Biochemist: The target is an XRE family transcriptional regulator from Capnocytophaga: MIQAHTIQVNLKPEIIAQIDDTAIAHLHIKTSENTSTLKKWMRYGSEKLTHYSFLIALSEVFSLPVEELVEVHRS

The starting binder is a nanobody, numbered sequentially rather than by an antibody scheme: QWQLVESGGGLVQAGGSLRLSCTASGFTFSIRGMGWYRQTAGNEREWVAFIYSSGDTDYADSVKGRFTISRDNAKNTVYLQMNSLKPEDTAVYYCATYGRSPDGGGELGKYWGQGTPVTVSS

The predicted pose of the binder on its target:
């Protein structure tokens, strides 16, 4: 049994590690989310980190295509 | 090799103006967001302004209305127009870019120029 049953998408750890106060400020402006909310998402995780509109905001801050922001896990 | 080279710093009286420039080489400038940061002795670097590849801009609250960031992609140059300068604007100013290393090494980070000193006297 080697067939994948589920697909999970997460931000790469290297992306999360680079989200400092400056990046949070840019994300606040681009997404209209409170900075405290964004910091909680980074600290505790959130499914909203892989919503497409959030990934677009990240791609503009880091100058990376969305595909380079995420990792895909198959189980 | 890539480079970011800042210029235009100097000594200016309070209330005066300066225009800083940062010229990039060795990477594709037009697709990168560019920022200005500043540092006083004994402190961490403070974000000042940022301009995205789209041309959209963001500013720190302490400089809104006084500083303007702009870019000229044909010259691979980002500018910081600093007006109504105050003694507290005294710092070394650095330009930087977010993203993968400009030389294509793949590491994410902020990548810095050498800095240009600005002194605002009373």
């Amino acid at each position: 049994m080697i067939q994948a049953h589920t697909i999970q998408v997460n931000l790469k750890p290297e992306i999360i590690a680079q989200i400092d106060d400056t990046a949070i400020a840019h994300l606040h402006i681009k997404t209209s989310e409170n900075t405290s909310t964004l910091k909680k998402w980074m600290r505790y995780g959130s499914e909203k980190l892989t919503h497409y509109s959030f990934l677009i905001a990240l791609s503009e801050v880091f100058s990376l295509p969305v595909e380079e922001l995420v990792e895909v896990h198959r189980s | 090799q890539w480079q970011l080279v800042e210029s235009g710093g100097g000594l200016v009286q309070a209330g005066g103006s300066l225009r800083l420039s940062c010229t990039a080489s060795g990477f594709t400038f037009s697709i990168r967001g560019m920022g200005w940061y500043r540092q006083t002795a004994g402190n961490e670097r403070e974000w000042v302004a940022f301009i995205y590849s789209s041309g959209d801009t963001d500013y720190a609250d302490s400089v809104k209305g006084r500083f303007t960031i702009s870019r000229d992609n044909a010259k691979n140059t980002v500018y910081l127009q600093m007006n109504s300068l105050k003694p507290e604007d005294t710092a070394v100013y650095y330009c930087a870019t977010y993203g993968r290393s400009p030389d294509g090494g793949g590491e994410l980070g902020k990548y810095w120029g050498q800095g240009t000193p600005v002194t605002v006297s009373s």

Where does it sit?

Structural biologist: On a mostly helical surface. Its framework and CDR2 cover the region around target T22 and H26, CDR1 meets target S63, and CDR3 reaches target Q18, D20, F62 and E68. The structures and binding effects are all predictions and may be mistaken.

Biochemist: What does the first step, Y98->W in CDR3, do?

Structural biologist: Predicted affinity increases, and this becomes the parent, the design that further mutations build on. Tyrosine hydrogen-bonds to target D20 and the A23 backbone. Tryptophan bonds to target Q18 instead and rests against A23, keeping contact with T22, V61 and F62. Its larger ring may fill this patch better, although binder L108 loses contact with target E14.

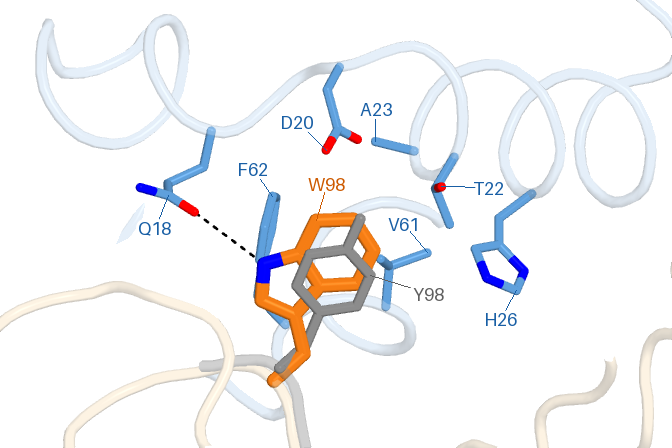
Y98->W near target Q18, T22, V61 and F62, with the old side chain gray, the new one orange and target residues blue. Here and below, any dashes link polar atoms that lie close in one sampled model; only those that persist from model to model count as bonds in the text.

Biochemist: And G33->L in CDR1?

Structural biologist: It is expected to hurt badly, so glycine stays. Its backbone hydrogen-bonds to target S63, while the leucine variant cannot be placed reliably. That close approach probably leaves no room for a bulky side chain.

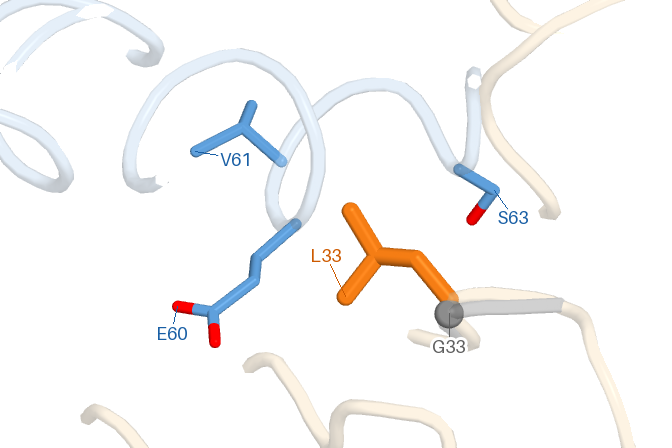
G33->L laid onto the parent's pose, beside target E60, V61 and S63.

Biochemist: What about F50->L in CDR2?

Structural biologist: Predicted affinity decreases sharply, and the parent stands. Phenylalanine lies against target H26; with leucine, no dependable binding mode emerges. A branched side chain may be a poor substitute for a flat ring against that histidine.

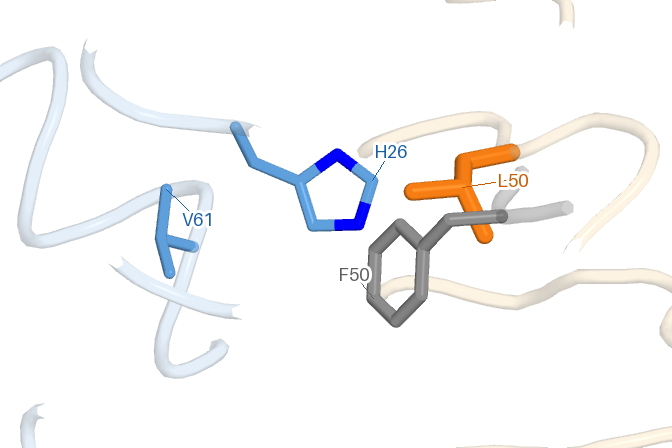
F50->L with target H26 and V61.

Biochemist: How does G99->F in CDR3 fare?

Structural biologist: It is expected to hurt greatly and is dropped. Glycine only grazes target F62, and the variant's position is uncertain. The added ring may crowd the interface or disturb a loop shape that needs glycine.

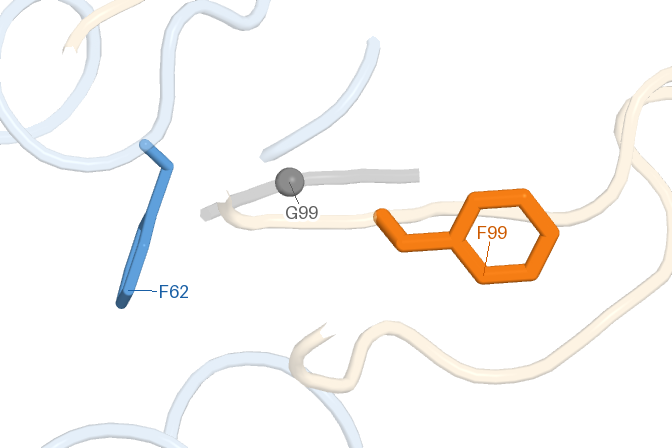
G99->F beside target F62.

Biochemist: What happens with W98->P?

Structural biologist: Predicted affinity decreases steeply, so tryptophan remains. It bonds to target Q18 and covers T22, A23, V61 and F62, whereas the proline variant has no trustworthy placement. Proline is probably too small to span that patch, and it also constrains the backbone.

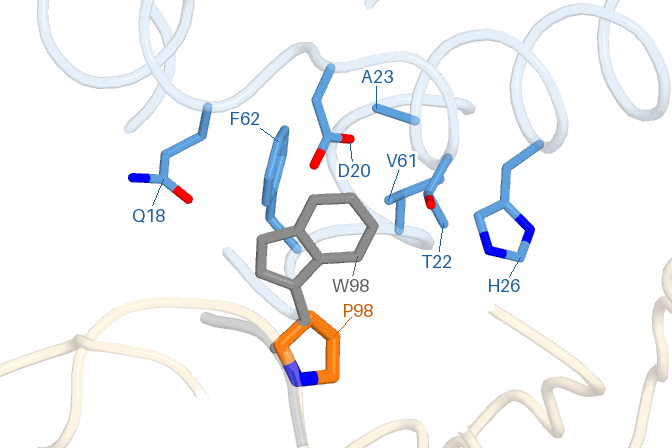
W98->P overlaid on the parent's pose, with target Q18, T22, A23, V61 and F62.

Biochemist: And D58->E in CDR2?

Structural biologist: This is expected to help, and it joins the parent. Both acids hydrogen-bond to target H26 and touch I29. Elsewhere, binder W98 gains contact with target D20, and binder Y52 loses its bond to target H26. The extra methylene may let the carboxylate reach more comfortably, though the contacts don't settle it.

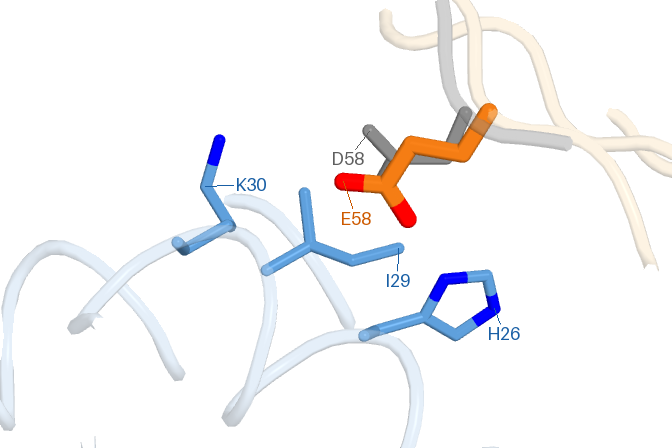
D58->E near target H26, I29 and K30.

Biochemist: What does F50->Y do?

Structural biologist: Predicted affinity is about unchanged, so the parent is kept. Either ring rests on target H26, and binder Y52 regains its hydrogen bond to that residue. The added hydroxyl seems tolerated without offering an advantage.

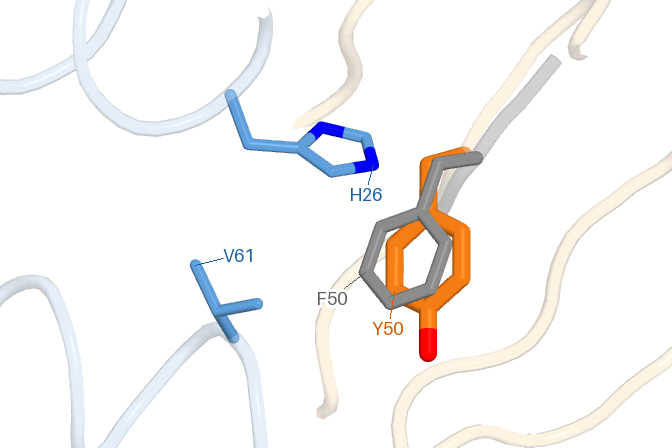
F50->Y beside target H26 and V61.

Biochemist: How about L108->K in CDR3?

Structural biologist: There is a large decrease in predicted affinity, and leucine stays. It nestles against target I15 and Q18, with its backbone bonded to Q18. The lysine variant has no convincing arrangement on the target, perhaps because a charge is costly beside the nonpolar I15.

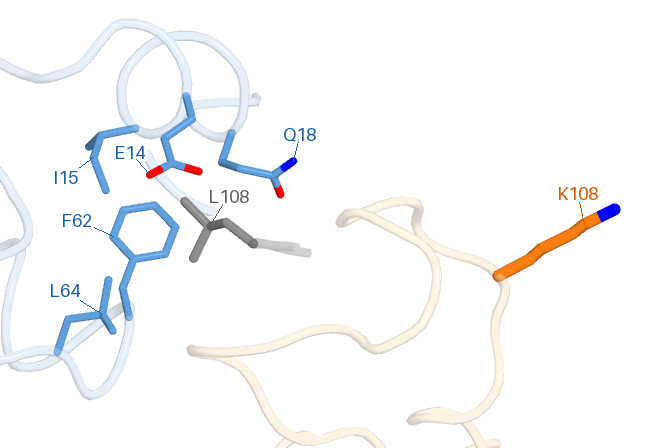
L108->K laid onto the parent's pose, near target E14, I15, Q18 and F62.

Biochemist: And its neighbor, G109->Q?

Structural biologist: It is expected to make little difference and isn't carried forward. Both residues merely brush target Q18. Binder W98 trades packing against target D20 and T22 for Q18, binder R32 bonds to the backbone of target F62, and binder E107 comes near the similarly charged target E14. These shifts may cancel out.

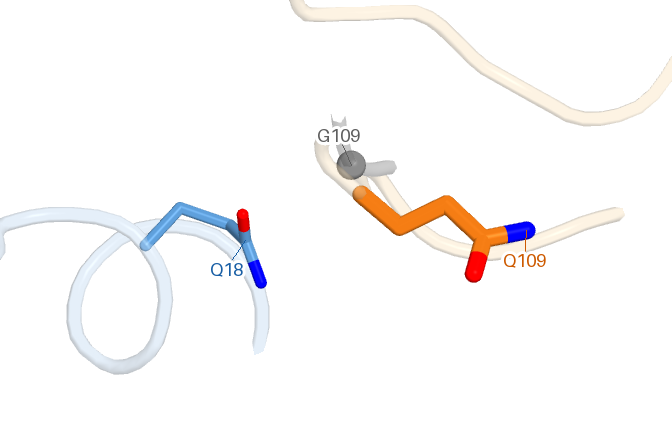
G109->Q with target Q18.

Biochemist: What comes of F50->H?

Structural biologist: Predicted affinity increases, giving a new parent. Histidine still lies against target H26, while binder Y52 recovers its bond to H26 and loses contact with target V61. That bond also returned with tyrosine at position 50, so it can't explain the gain alone. A smaller, polar ring may better suit the hydrogen-bonding groups gathered here.

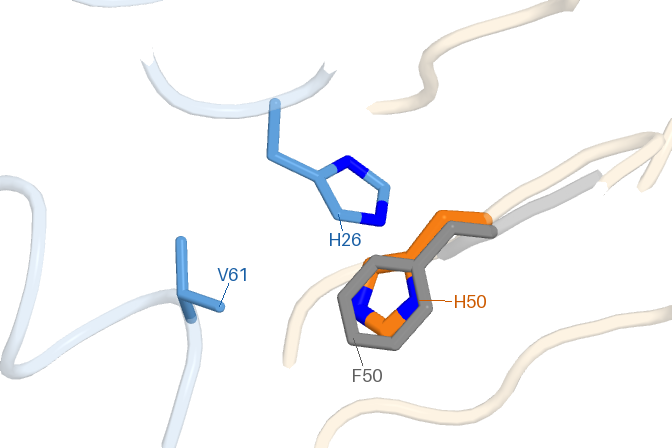
F50->H next to target H26 and V61.

Biochemist: What about W98->F?

Structural biologist: It is expected to hurt substantially, so tryptophan is retained. Phenylalanine touches target Q18, V61 and F62, but loses the Q18 hydrogen bond and the contacts with D20, T22 and A23. Binder W47 also parts from target A25. Aromatic character alone seems insufficient: tyrosine and tryptophan both offer a hydrogen-bond donor, and tryptophan adds breadth.

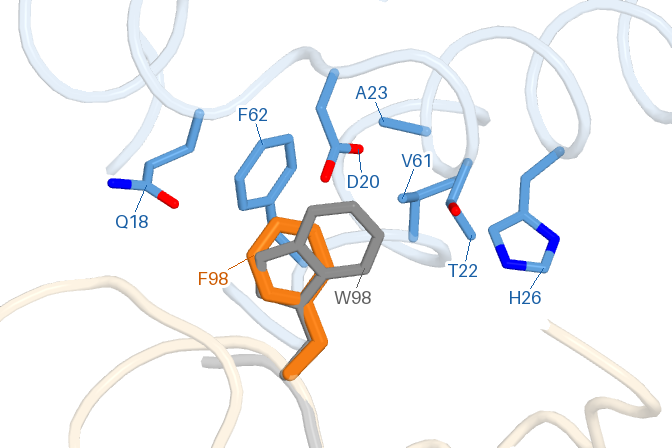
W98->F among target Q18, D20, T22, A23, V61 and F62.

Biochemist: And I31->T in CDR1?

Structural biologist: Predicted affinity holds roughly steady, and the parent is unchanged. Either side chain only skims target S63, so its polarity probably matters little.

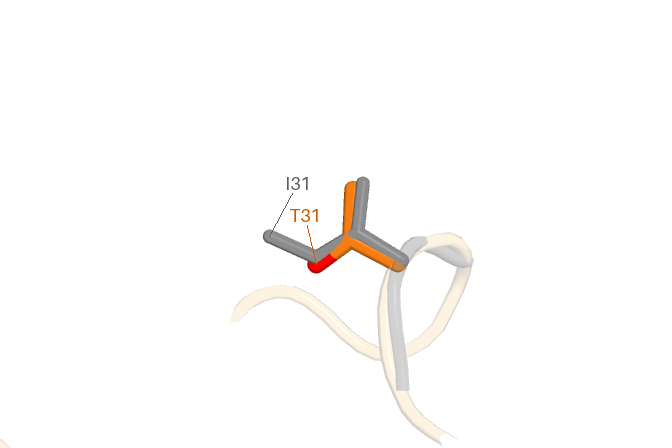
I31->T, with no target residue close enough to be drawn.

Biochemist: How does R100->I in CDR3 turn out?

Structural biologist: Predicted affinity decreases greatly, so arginine stays. In the parent it forms salt bridges with target E14 and E68 and leans on L64, despite the positive target K12 nearby. The isoleucine variant's placement is unreliable. It cannot pair with those acids, which plausibly explains the loss.

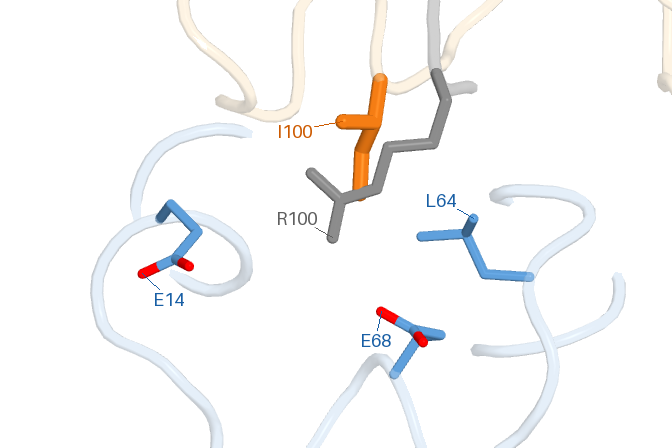
R100->I near target E14, L64 and E68.

Biochemist: What does Y52->F in CDR2 do?

Structural biologist: It is expected to hurt a great deal and is set aside. The ring still meets target K30 and E60, but the hydrogen bond to target H26 gives way to simple packing. Binder E58 adds packing against that histidine, and binder W47 loses target A25. The hydroxyl appears important in this parent, even though an earlier step came out ahead while losing its bond.

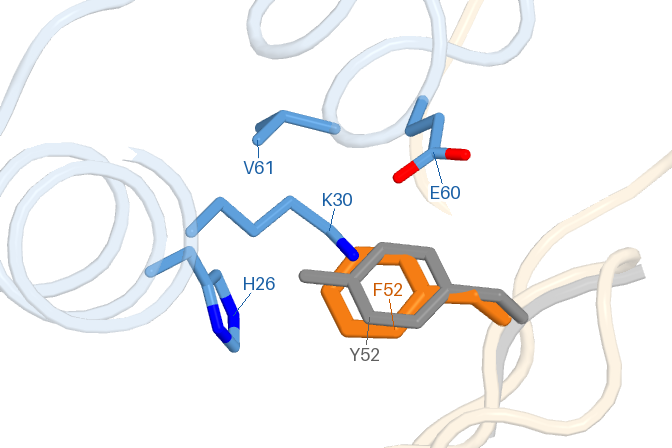
Y52->F with target H26, K30, E60 and V61.

Biochemist: And E107->K in CDR3?

Structural biologist: The expected effect is about neutral, and glutamate remains. Neither residue keeps a consistent contact with the target, which is probably why even a charge reversal is tolerated.

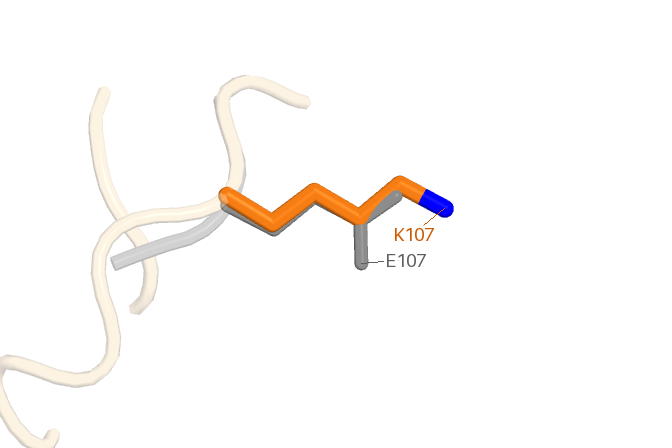
E107->K, with no target residue near enough to show.

Biochemist: What happens with L108->H?

Structural biologist: Predicted affinity decreases sharply, so the parent keeps leucine. It now contacts target F62 as well as I15 and Q18, and retains its backbone bond. The histidine variant cannot be positioned with confidence. Together with the lysine result, this suggests the patch prefers a nonpolar side chain.

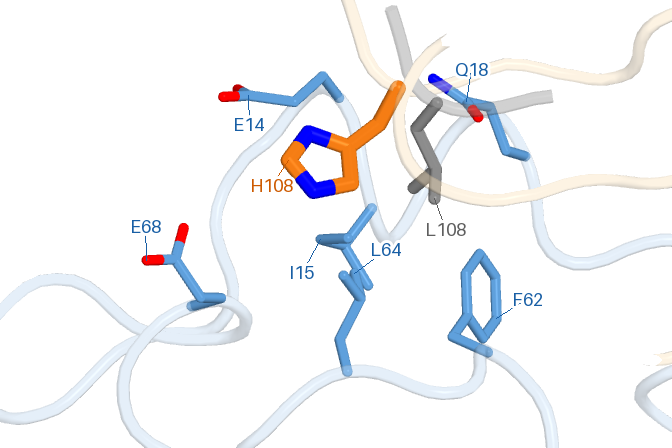
L108->H overlaid on the parent's pose, near target I15, Q18, F62 and L64.

Biochemist: How about E58->M?

Structural biologist: This mutation is expected to hurt severely and isn't kept. Methionine touches target H26 and I29 but loses glutamate's hydrogen bond. Binder Y52 gains packing against target H26, while binder W47 loses target A25. Since both acids make that bond, packing alone seems unable to replace a good acceptor.

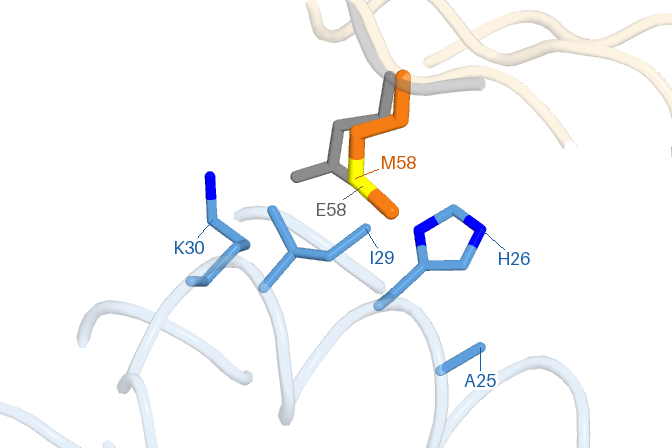
E58->M beside target A25, H26, I29 and K30.

Biochemist: Which design comes out best overall?

Structural biologist: The one carrying F50->H/D58->E/Y98->W. Its predicted affinity is far higher than the start's, and its interface is modelled with confidence. Its sequence is: QWQLVESGGGLVQAGGSLRLSCTASGFTFSIRGMGWYRQTAGNEREWVAHIYSSGDTEYADSVKGRFTISRDNAKNTVYLQMNSLKPEDTAVYYCATWGRSPDGGGELGKYWGQGTPVTVSS

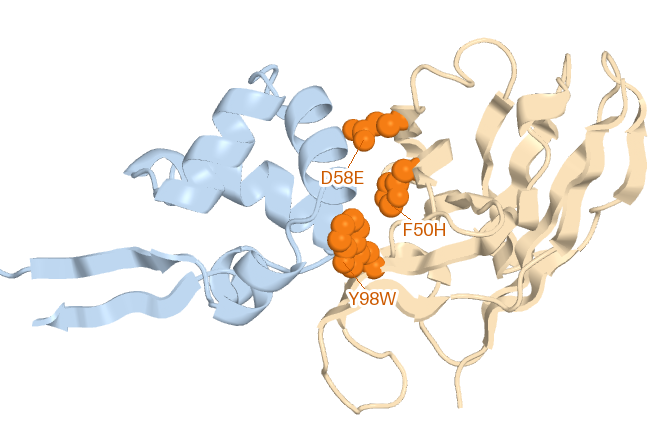
The final complex, with the target pale blue, the binder pale orange and the side chains changed by F50->H/D58->E/Y98->W as orange spheres.

Biochemist: So what does this target want from a binder?

Structural biologist: The predictions favor surrounding target H26 with a ring at binder position 50, preferably histidine, a tyrosine hydroxyl at 52 and an acid at 58, preferably glutamate. Framework Y37 and W47 pack against target T22 nearby, though neither was varied.

In CDR3, they favor tryptophan at 98 to span target T22, A23, V61 and F62 while bonding to Q18, arginine at 100 for target E14 and E68, and nonpolar leucine at 108 against target I15. Binder K110, also never varied, pairs with target D20.

They argue against bulk at binder glycines 33 and 99, leucine at 50, proline or phenylalanine at 98, lysine or histidine at 108, and removing the polar groups at 52, 58 or 100. Binder positions 31, 107 and 109 have little contact with the target and tolerate the mutations tried, with no predicted gain.